# Nanobody variants against archaeal prefoldin subunit beta

Target, prefoldin subunit beta from Archaea: MRLLKEGLKITSSEIPPQIQQQIIRMQQLQQSLELLISQRTQLEIQLRETEMALKELEGVKPEDAVYKIVGPLLVKADPSKVKGELEDLKVSIDTRIKTLKRQEERSRQQLEEMREKIQAALQGGVSPAG

Starting nanobody, numbered sequentially along the chain: EVQLVESGGGLVQPGGSLRLSCAASGFSLSSAPYIHWVRRAPGKGEELVARISIRSGSTYYADSVKGRFTISADISKNTAYLQMNSLRVEDTAVYYCARSYLNFLILPADGGSGHWGQGTLVTVSS

Co-folded model of the target and the binder:
Amino acid sequence: MRLLKEGLKITSSEIPPQIQQQIIRMQQLQQSLELLISQRTQLEIQLRETEMALKELEGVKPEDAVYKIVGPLLVKADPSKVKGELEDLKVSIDTRIKTLKRQEERSRQQLEEMREKIQAALQGGVSPAG
Amino acid sequence: EVQLVESGGGLVQPGGSLRLSCAASGFSLSSAPYIHWVRRAPGKGEELVARISIRSGSTYYADSVKGRFTISADISKNTAYLQMNSLRVEDTAVYYCARSYLNFLILPADGGSGHWGQGTLVTVSS
């Protein structure tokens, strides 16, 4: 039986214990990367909603009503103050997205390096297939 | 683009019933934290009539309509509803539905852009 799921070509019973530990660490890094991507994707959705809210506020007339939702309450709000709060939120979300993208890139690079090292180590200990 | 379109208004006698619809396009209702119904009576200001939390299903009603109006949402039809029973003359108004944007709600004074529609007029008169 072979472990082919991550681009490695070897059977699990033939994997040295040291290489088995490296494969486990690579799988953990893959899971961490998936979490980072999920968090970034959720933030990008939130960023789009913040941008839509800012666009709607650009069209607000002086006679229009803006309400802030505070738990069960609707509280009349100043459009300029709401816009400022949303602009601050947009900057915060954008910063978090940039941080997550850097972490994703680092994780992808580490994952590729681990894959190459494991494959090279297994090829050095495994006869070429016919 | 986000749009909410109200329908179902009309002329009805006191004691009658109407069901208002709020059809959403450009987004899924499941992504909104709340849907609201607000009304504007002639010569009067805005009144929050009802609110539903899409996630929890919990509702809020103004005291003036509690026990007579029911807000609901059908995610499969991407539509929210306001069932209005035992209508009174004082319920005469233009009714608007609105989604929250994060934690804010914007109501246009003149019936709004395509995102808010023009509302739906309910007239209760004998």
């Amino acid at each position: 039986m072979r472990l082919l799921k991550e681009g490695l070509k070897i059977t699990s019973s033939e994997i040295p214990p040291q290489i088995q530990q490296q494969i486990i660490r690579m799988q953990q890094l893959q899971q961490s990367l998936e979490l980072l991507i999920s968090q970034r994707t959720q933030l990008e959705i939130q960023l789009r909603e913040t941008e839509m809210a800012l666009k709607e506020l650009e069209g607000v007339k002086p006679e229009d009503a803006v309400y802030k939702i505070v738990g069960p309450l609707l509280v009349k709000a100043d459009p300029s103050k709401v816009k400022g709060e949303l602009e601050d939120l947009k900057v915060s979300i954008d910063t978090r997205i940039k941080t997550l993208k850097r972490q994703e890139e680092r994780s992808r690079q580490q994952l590729e390096e681990m894959r190459e090292k494991i494959q090279a180590a297994l090829q050095g200990g495994v006869s070429p297939a016919g | 683009e986000v749009q909410l379109v109200e329908s179902g208004g009309g002329l009805v006698q006191p004691g009658g019933s109407l069901r208002l619809s709020c059809a959403a396009s450009g987004f899924s209702l499941s992504s909104a934290p709340y849907i609201h119904w607000v009304r504007r009576a002639p010569g009067k200001g805005e009144e929050l009539v009802a609110r539903i939390s899409i996630r929890s299903g919990s509702t809020y009603y103004a005291d003036s309509v509690k026990g007579r109006f029911t807000i609901s949402a059908d995610i499969s039809k991407n539509t929210a509803y306001l069932q209005m029973n035992s209508l009174r003359v004082e319920d005469t108004a233009v009714y608007y539905c609105a989604r929250s944007y994060l934690n804010f709600l914007i109501l246009p004074a003149d019936g709004g852009s395509g995102h808010w529609g023009q509302g739906t007029l309910v007239t209760v008169s004998s």

Every structure and binding outcome below was predicted by modelling the interface, and none was measured.

## 1. Arg51 to Lys

Changing Arg51 to Lys in the binder's CDR2 left predicted affinity about the same. Arginine had only grazed target Pro72, and lysine found no stable partner. Elsewhere, some new packing appeared while binder His115 lost its hydrogen bond to target Glu56. The starting nanobody remained the parent sequence.

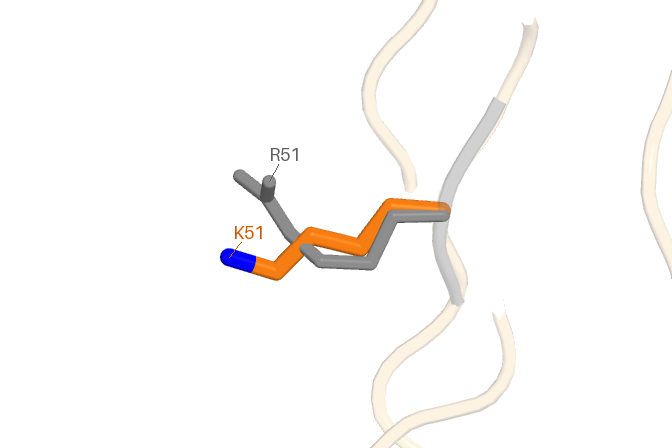
Arg51 to Lys, with the old binder laid onto the new pose, the old side chain gray and the new one orange; target residues, blue in close-ups, are too distant to appear here. In every panel, a dashed line is a polar contact in that particular model; a bond that most other predictions lack is treated as absent in the text.

## 2. Ser53 to Tyr and Arg55 to Leu

The predicted effect of Ser53 to Tyr with Arg55 to Leu, both in CDR2, was positive. Neither original residue had held a steady contact. Tyr53 packed against target Glu49 and hydrogen-bonded to it, while Leu55 brushed target Ile45 and Glu49. Tyrosine's longer reach offered a plausible explanation, although this variant did not separate the mutations. Both entered the parent sequence.

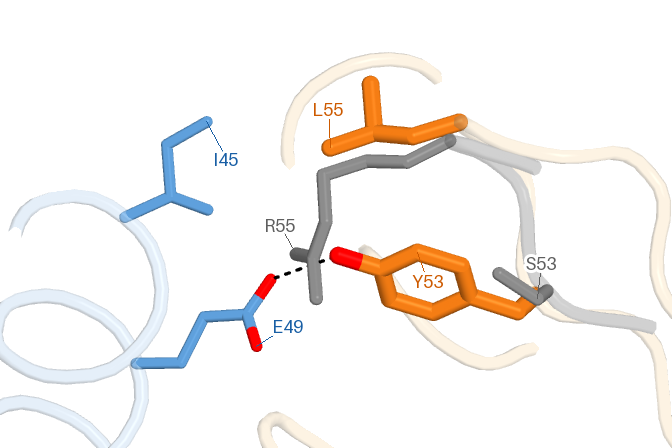
Ser53 to Tyr and Arg55 to Leu near target Ile45 and Glu49, with the old binder laid onto the new pose.

## 3. Phe104 to Pro and Ile106 to Thr

Together, Phe104 to Pro and Ile106 to Thr in CDR3 were expected to reduce affinity sharply. Phe104 had rested against target Val82 and Leu86, and Ile106 against target Glu56 and Val60. The variant could not be placed reliably. Lost hydrophobic surface may have mattered, or proline may have distorted the stretch of CDR3 that paired with a target strand. Neither mutation was kept.

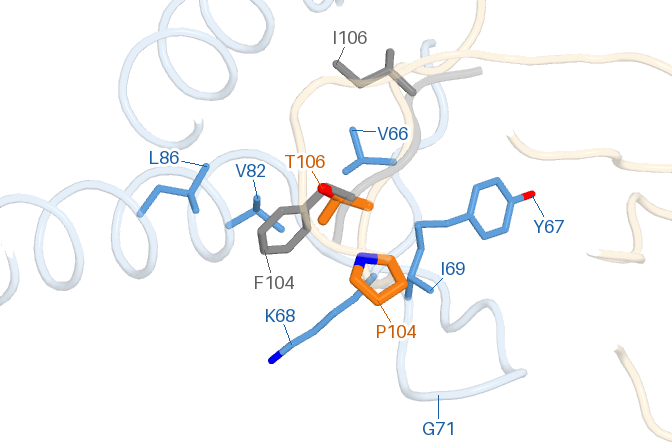
Phe104 to Pro and Ile106 to Thr, laid onto the earlier pose, with target residues including Val66, Lys68, Val82 and Leu86.

## 4. Tyr101 to Met and Leu105 to Glu

Combining Tyr101 to Met with Leu105 to Glu in CDR3 had a negative predicted effect. Tyr101 had covered Met52, Ala53 and Glu56 on a target helix. Leu105 had shared a backbone hydrogen bond with target Tyr67 and packed against target Ile69 and Leu74. No dependable binding pose emerged. A carboxylate would probably suit that nonpolar patch poorly, but either mutation could have contributed, and both were dropped.

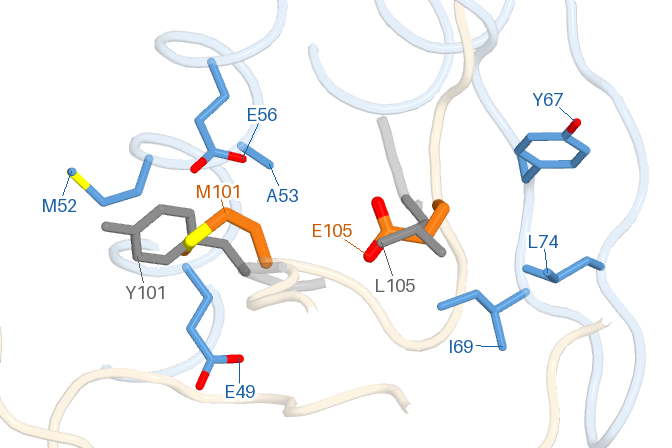
Tyr101 to Met and Leu105 to Glu, laid onto the earlier pose, near target Met52, Ala53, Glu56, Tyr67, Ile69 and Leu74.

## 5. Arg51 to Leu

Arg51 to Leu was expected to reduce affinity. In the parent sequence, this CDR2 arginine made only glancing contact with target Ile69 and Gly71, yet with leucine the binder's placement became uncertain. Such light contacts did not explain the loss. Arginine stayed.

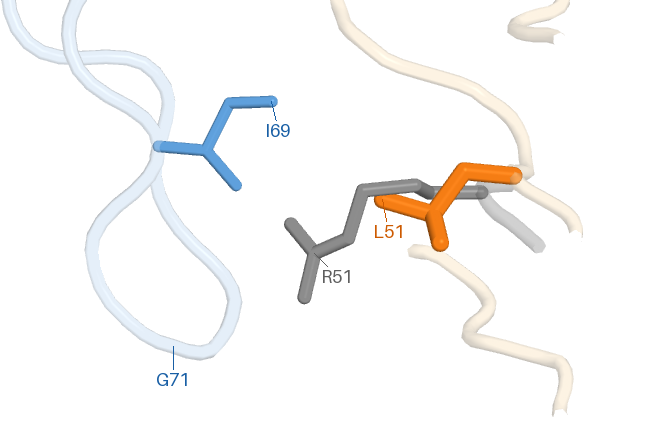
Arg51 to Leu beside target Ile69 and Gly71.

## 6. Tyr101 to Glu

For Tyr101 to Glu, the predicted effect was strongly negative. The ring that had lain across target Met52, Ala53 and Glu56 was gone, and no reliable complex was obtained. Glutamate probably both sacrificed packing and brought negative charge to an already acidic helix face. Tyrosine was retained.

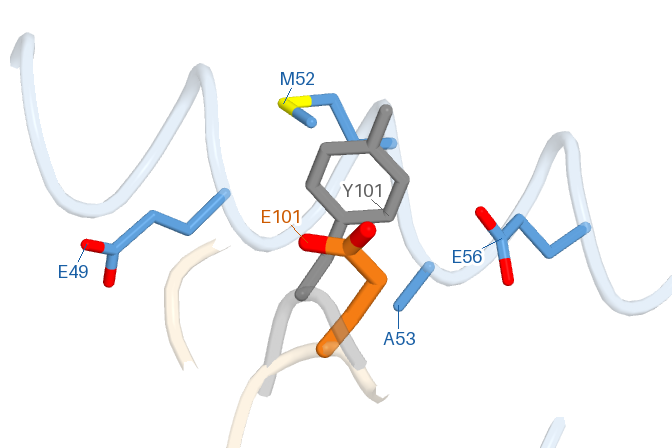
Tyr101 to Glu with target Glu49, Met52, Ala53 and Glu56.

## 7. Arg51 to Lys and Leu107 to Phe

Pairing Arg51 to Lys in CDR2 with Leu107 to Phe in CDR3 was expected to reduce affinity. Lys51 had no lasting contact, while Phe107 preserved leucine's backbone hydrogen bond to target Ala65 and its packing against target Tyr67. Binder Tyr60 and Leu102 lost their packing with target Gly71 and Ala53, respectively. Since Lys51 alone had been neutral in an earlier background, phenylalanine was the likelier cause. The pair was discarded.

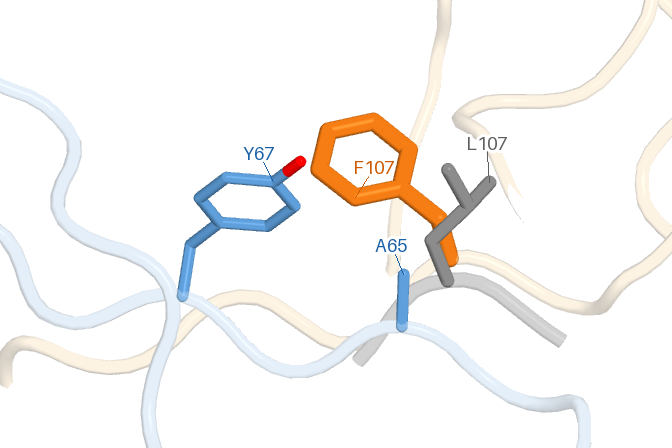
Leu107 to Phe next to target Ala65 and Tyr67.

## 8. Leu107 to Arg

Leu107 to Arg was expected to enhance affinity. Arginine kept the backbone bond to target Ala65 and the packing against target Tyr67. In the binder's framework, Leu48 gained contact with target Ile69, and Trp116 with target Leu74. A flexible chain with a charged tip may have suited a site near target Glu63 and Asp64, although no new salt bridge appeared. Arg107 joined the parent sequence.

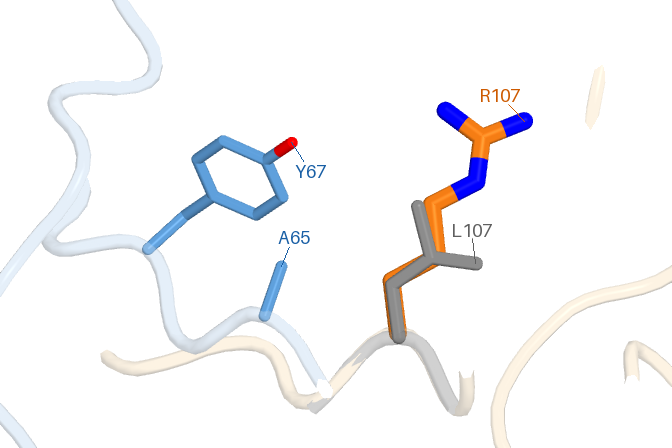
Leu107 to Arg with target Ala65 and Tyr67.

## 9. Leu105 to Met

The predicted effect of Leu105 to Met was neutral. Methionine reproduced the backbone bond to target Tyr67 and the packing against target Ile69 and Leu74, suggesting that this patch accepted another nonpolar chain of similar size. Contacts shifted elsewhere with no net benefit, and leucine stayed.

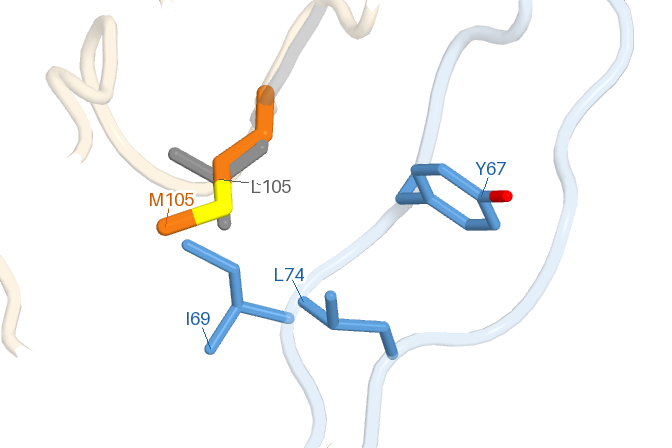
Leu105 to Met among target Tyr67, Ile69 and Leu74.

## 10. Leu102 to Phe and Ile106 to Arg

Two CDR3 mutations, Leu102 to Phe and Ile106 to Arg, gave a negative predicted effect. Position 102 moved from target Thr50 and Ala53 to target Leu86 and Leu89. Arg106 kept isoleucine's contact with target Val60, formed salt bridges with target Glu56 and Asp64, and hydrogen-bonded to the backbone of target Gly59. However, binder Arg107 lost its packing against target Tyr67, as did binder Trp116 against target Leu74.

The new polar bonds may not have repaid the cost of stripping water from charged groups and fitting two larger residues. Neither mutation was carried forward.

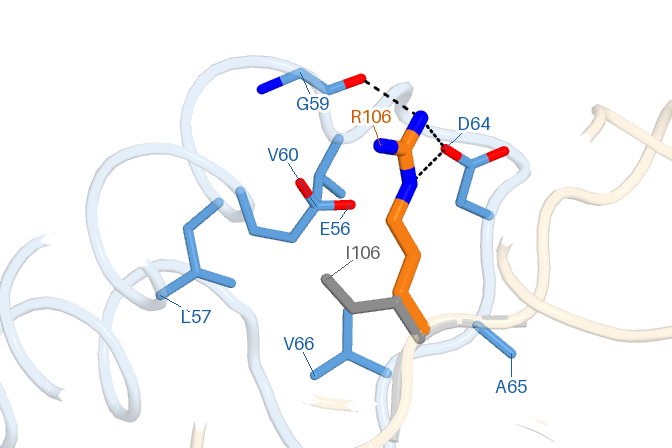
Ile106 to Arg with target residues including Glu56, Gly59, Val60 and Asp64.

## 11. Leu55 to Ser

Predicted affinity was essentially unchanged by Leu55 to Ser in CDR2. Leucine's faint contacts with target Ile45 and Glu49 disappeared, and serine made no steady ones. This suggested that the gain in variant 2 had come from Tyr53, or from removing Arg55, more than from leucine itself. The parent sequence kept Leu55.

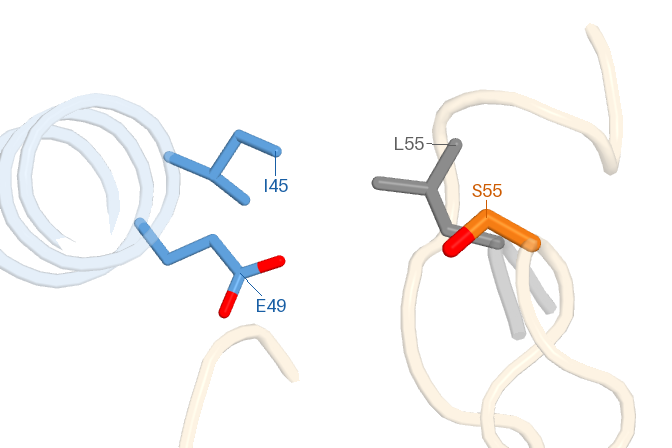
Leu55 to Ser near target Ile45 and Glu49.

## 12. Arg107 to Met and Ala109 to Tyr

Arg107 to Met with Ala109 to Tyr was expected to reduce affinity greatly. Both CDR3 positions lost hydrogen bonds made through their backbones, 107 to target Ala65 and 109 to target Asp64. Their packing against target Tyr67 and Glu63 also gave way, leaving only marginal contacts. The bulky tyrosine may have lifted this segment off the target, but its effect could not be separated from losing arginine. Both mutations were set aside.

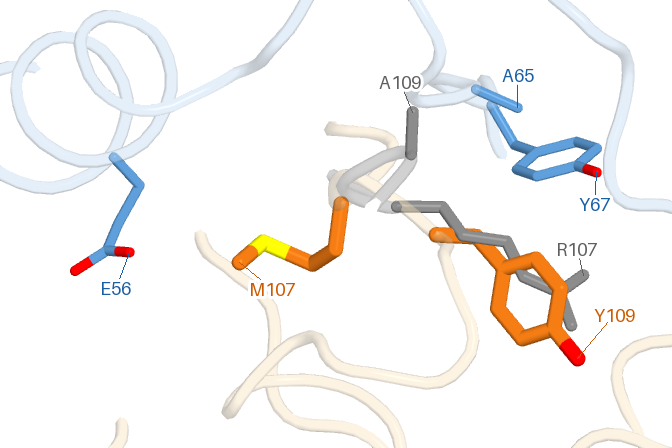
Arg107 to Met and Ala109 to Tyr near target Glu56, Ala65 and Tyr67, with the old binder laid onto the new pose.

## 13. Arg107 to Trp

The predicted effect of Arg107 to Trp was negative. Tryptophan maintained the contacts with target Ala65 and Tyr67, but the two framework contacts that had arrived with arginine were lost. As with phenylalanine, a rigid ring seemed less suitable here than a flexible, positively charged chain. Arg107 remained.

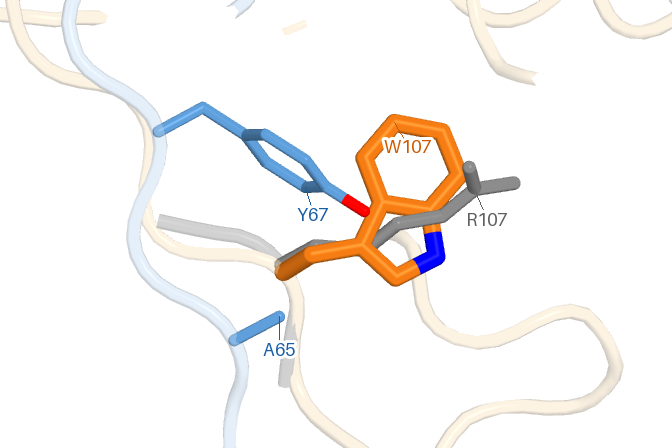
Arg107 to Trp beside target Ala65 and Tyr67.

## 14. Tyr101 to Trp

Tyr101 to Trp made little difference to predicted affinity. Tryptophan covered target Met52, Ala53 and Glu56 just as tyrosine had. Set against the glutamate variant, this suggested that a broad aromatic face mattered more than tyrosine's hydroxyl. The parent sequence was unchanged.

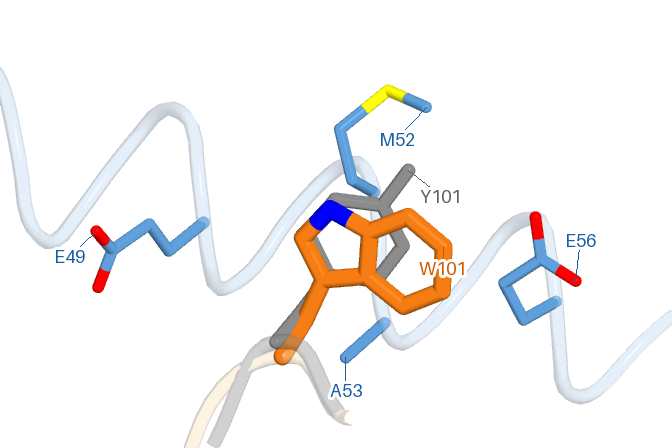
Tyr101 to Trp with target Glu49, Met52, Ala53 and Glu56.

## 15. Ala109 to Lys

Ala109 to Lys had a neutral predicted effect. Like alanine, lysine packed against target Glu63 and used its backbone to hydrogen-bond to target Asp64. It formed no salt bridge with either, and binder Asp110 came close to the like charge of target Glu63, perhaps offsetting any attraction. Alanine was kept.

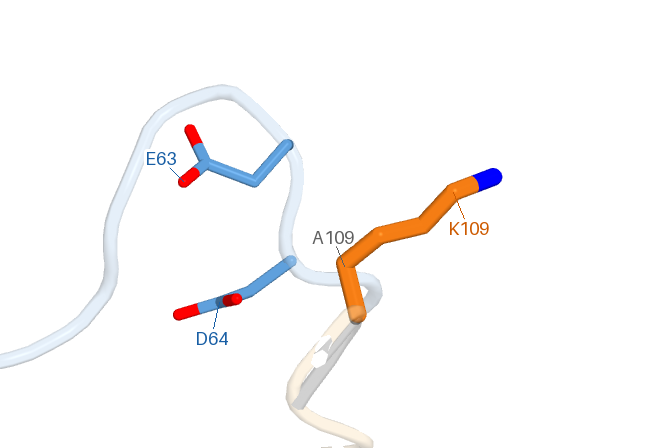
Ala109 to Lys next to target Glu63 and Asp64.

## 16. Phe104 to Ile

Changing Phe104 to Ile was expected to enhance affinity. Phenylalanine had contacted target Lys68, Val82 and Leu86, whereas isoleucine retained only Val82. Elsewhere, binder His36 gained packing against target Ile69, and binder Tyr101 and Leu102 against target Glu49, though Leu102 left target Ala53 and binder Arg107 left target Tyr67. The smaller, beta-branched residue favors extended backbones and may have let CDR3 settle more comfortably along the target strand. This variant became the parent sequence.

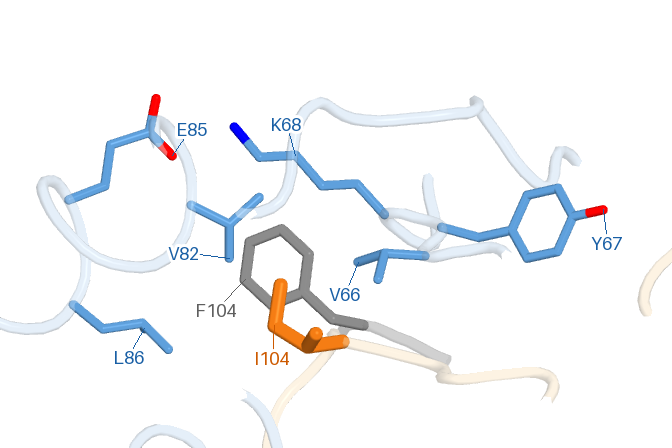
Phe104 to Ile with target residues including Lys68, Val82 and Leu86.

## 17. Leu102 to Gly

With Leu102 to Gly, the predicted effect was negative. Leucine had packed against target Glu49 and Thr50, while glycine merely skimmed target Ile69. Removing the side chain probably left part of the helix uncovered and made CDR3 more flexible, so leucine stayed.

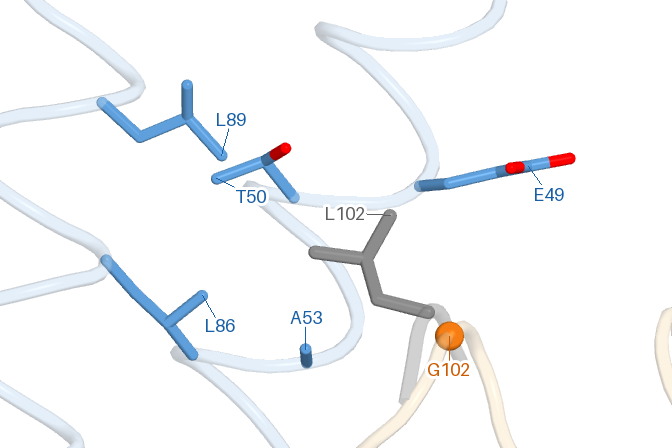
Leu102 to Gly near target Glu49, Thr50, Ala53, Leu86 and Leu89.

## 18. Arg51 to Ile

Arg51 to Ile was expected to reduce affinity. Both residues only grazed target Ile69, but binder Leu48 lost its backbone hydrogen bond with target Pro72. Because lysine had been tolerated alone while leucine and isoleucine were not, a long, positively charged chain here may have supported the interface indirectly. The mutation was rejected.

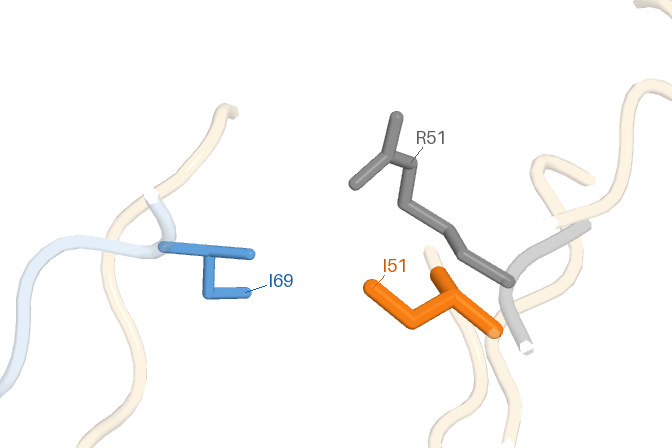
Arg51 to Ile beside target Ile69.

## What the predictions favored

Variant 16 was the best overall, with predicted binding far better than that of the starting nanobody. It carried Ser53 to Tyr, Arg55 to Leu, Phe104 to Ile and Leu107 to Arg, and its interface was modelled with moderate confidence.

Final sequence: EVQLVESGGGLVQPGGSLRLSCAASGFSLSSAPYIHWVRRAPGKGEELVARIYILSGSTYYADSVKGRFTISADISKNTAYLQMNSLRVEDTAVYYCARSYLNILIRPADGGSGHWGQGTLVTVSS

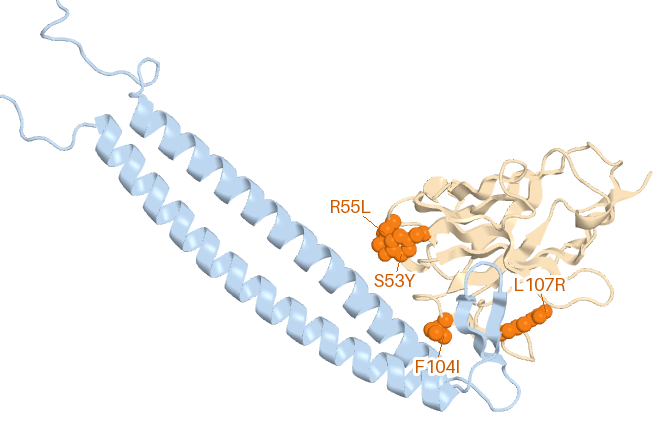
The whole final complex, with the target pale blue, the binder pale orange and side chains that differ from the start as orange spheres.

CDR3 carried most of the modelled interface. The backbones of binder Asn103, Leu105 and Arg107 paired with a target strand at Ile69, Tyr67 and Ala65. Along this segment, the predictions favored an aromatic residue at 101, leucine at 102, isoleucine over phenylalanine at 104, leucine or methionine at 105, and arginine at 107. Alanine and lysine served about equally at 109. Isoleucine appeared suitable at 106, although it was never changed alone.

Around this core, the predictions favored arginine or lysine at binder position 51 and probably tyrosine at 53, facing target Glu49, while 55 accepted leucine or serine. Binder Asp110 and His115 added polar bonds to target Lys61 and Glu56 but were never varied.

The predictions disfavored glutamate at binder position 101, glycine at 102, branched hydrophobic residues at 51 and aromatic rings at 107. Phe102, Pro104, Glu105, Thr106, Arg106, Tyr109 and methionine at 101 or 107 fared poorly too, but were seen only in pairs. Overall, the modelled target favored an intact strand pairing flanked by nonpolar side chains that fitted, and extra bulk or new salt bridges did not guarantee a gain.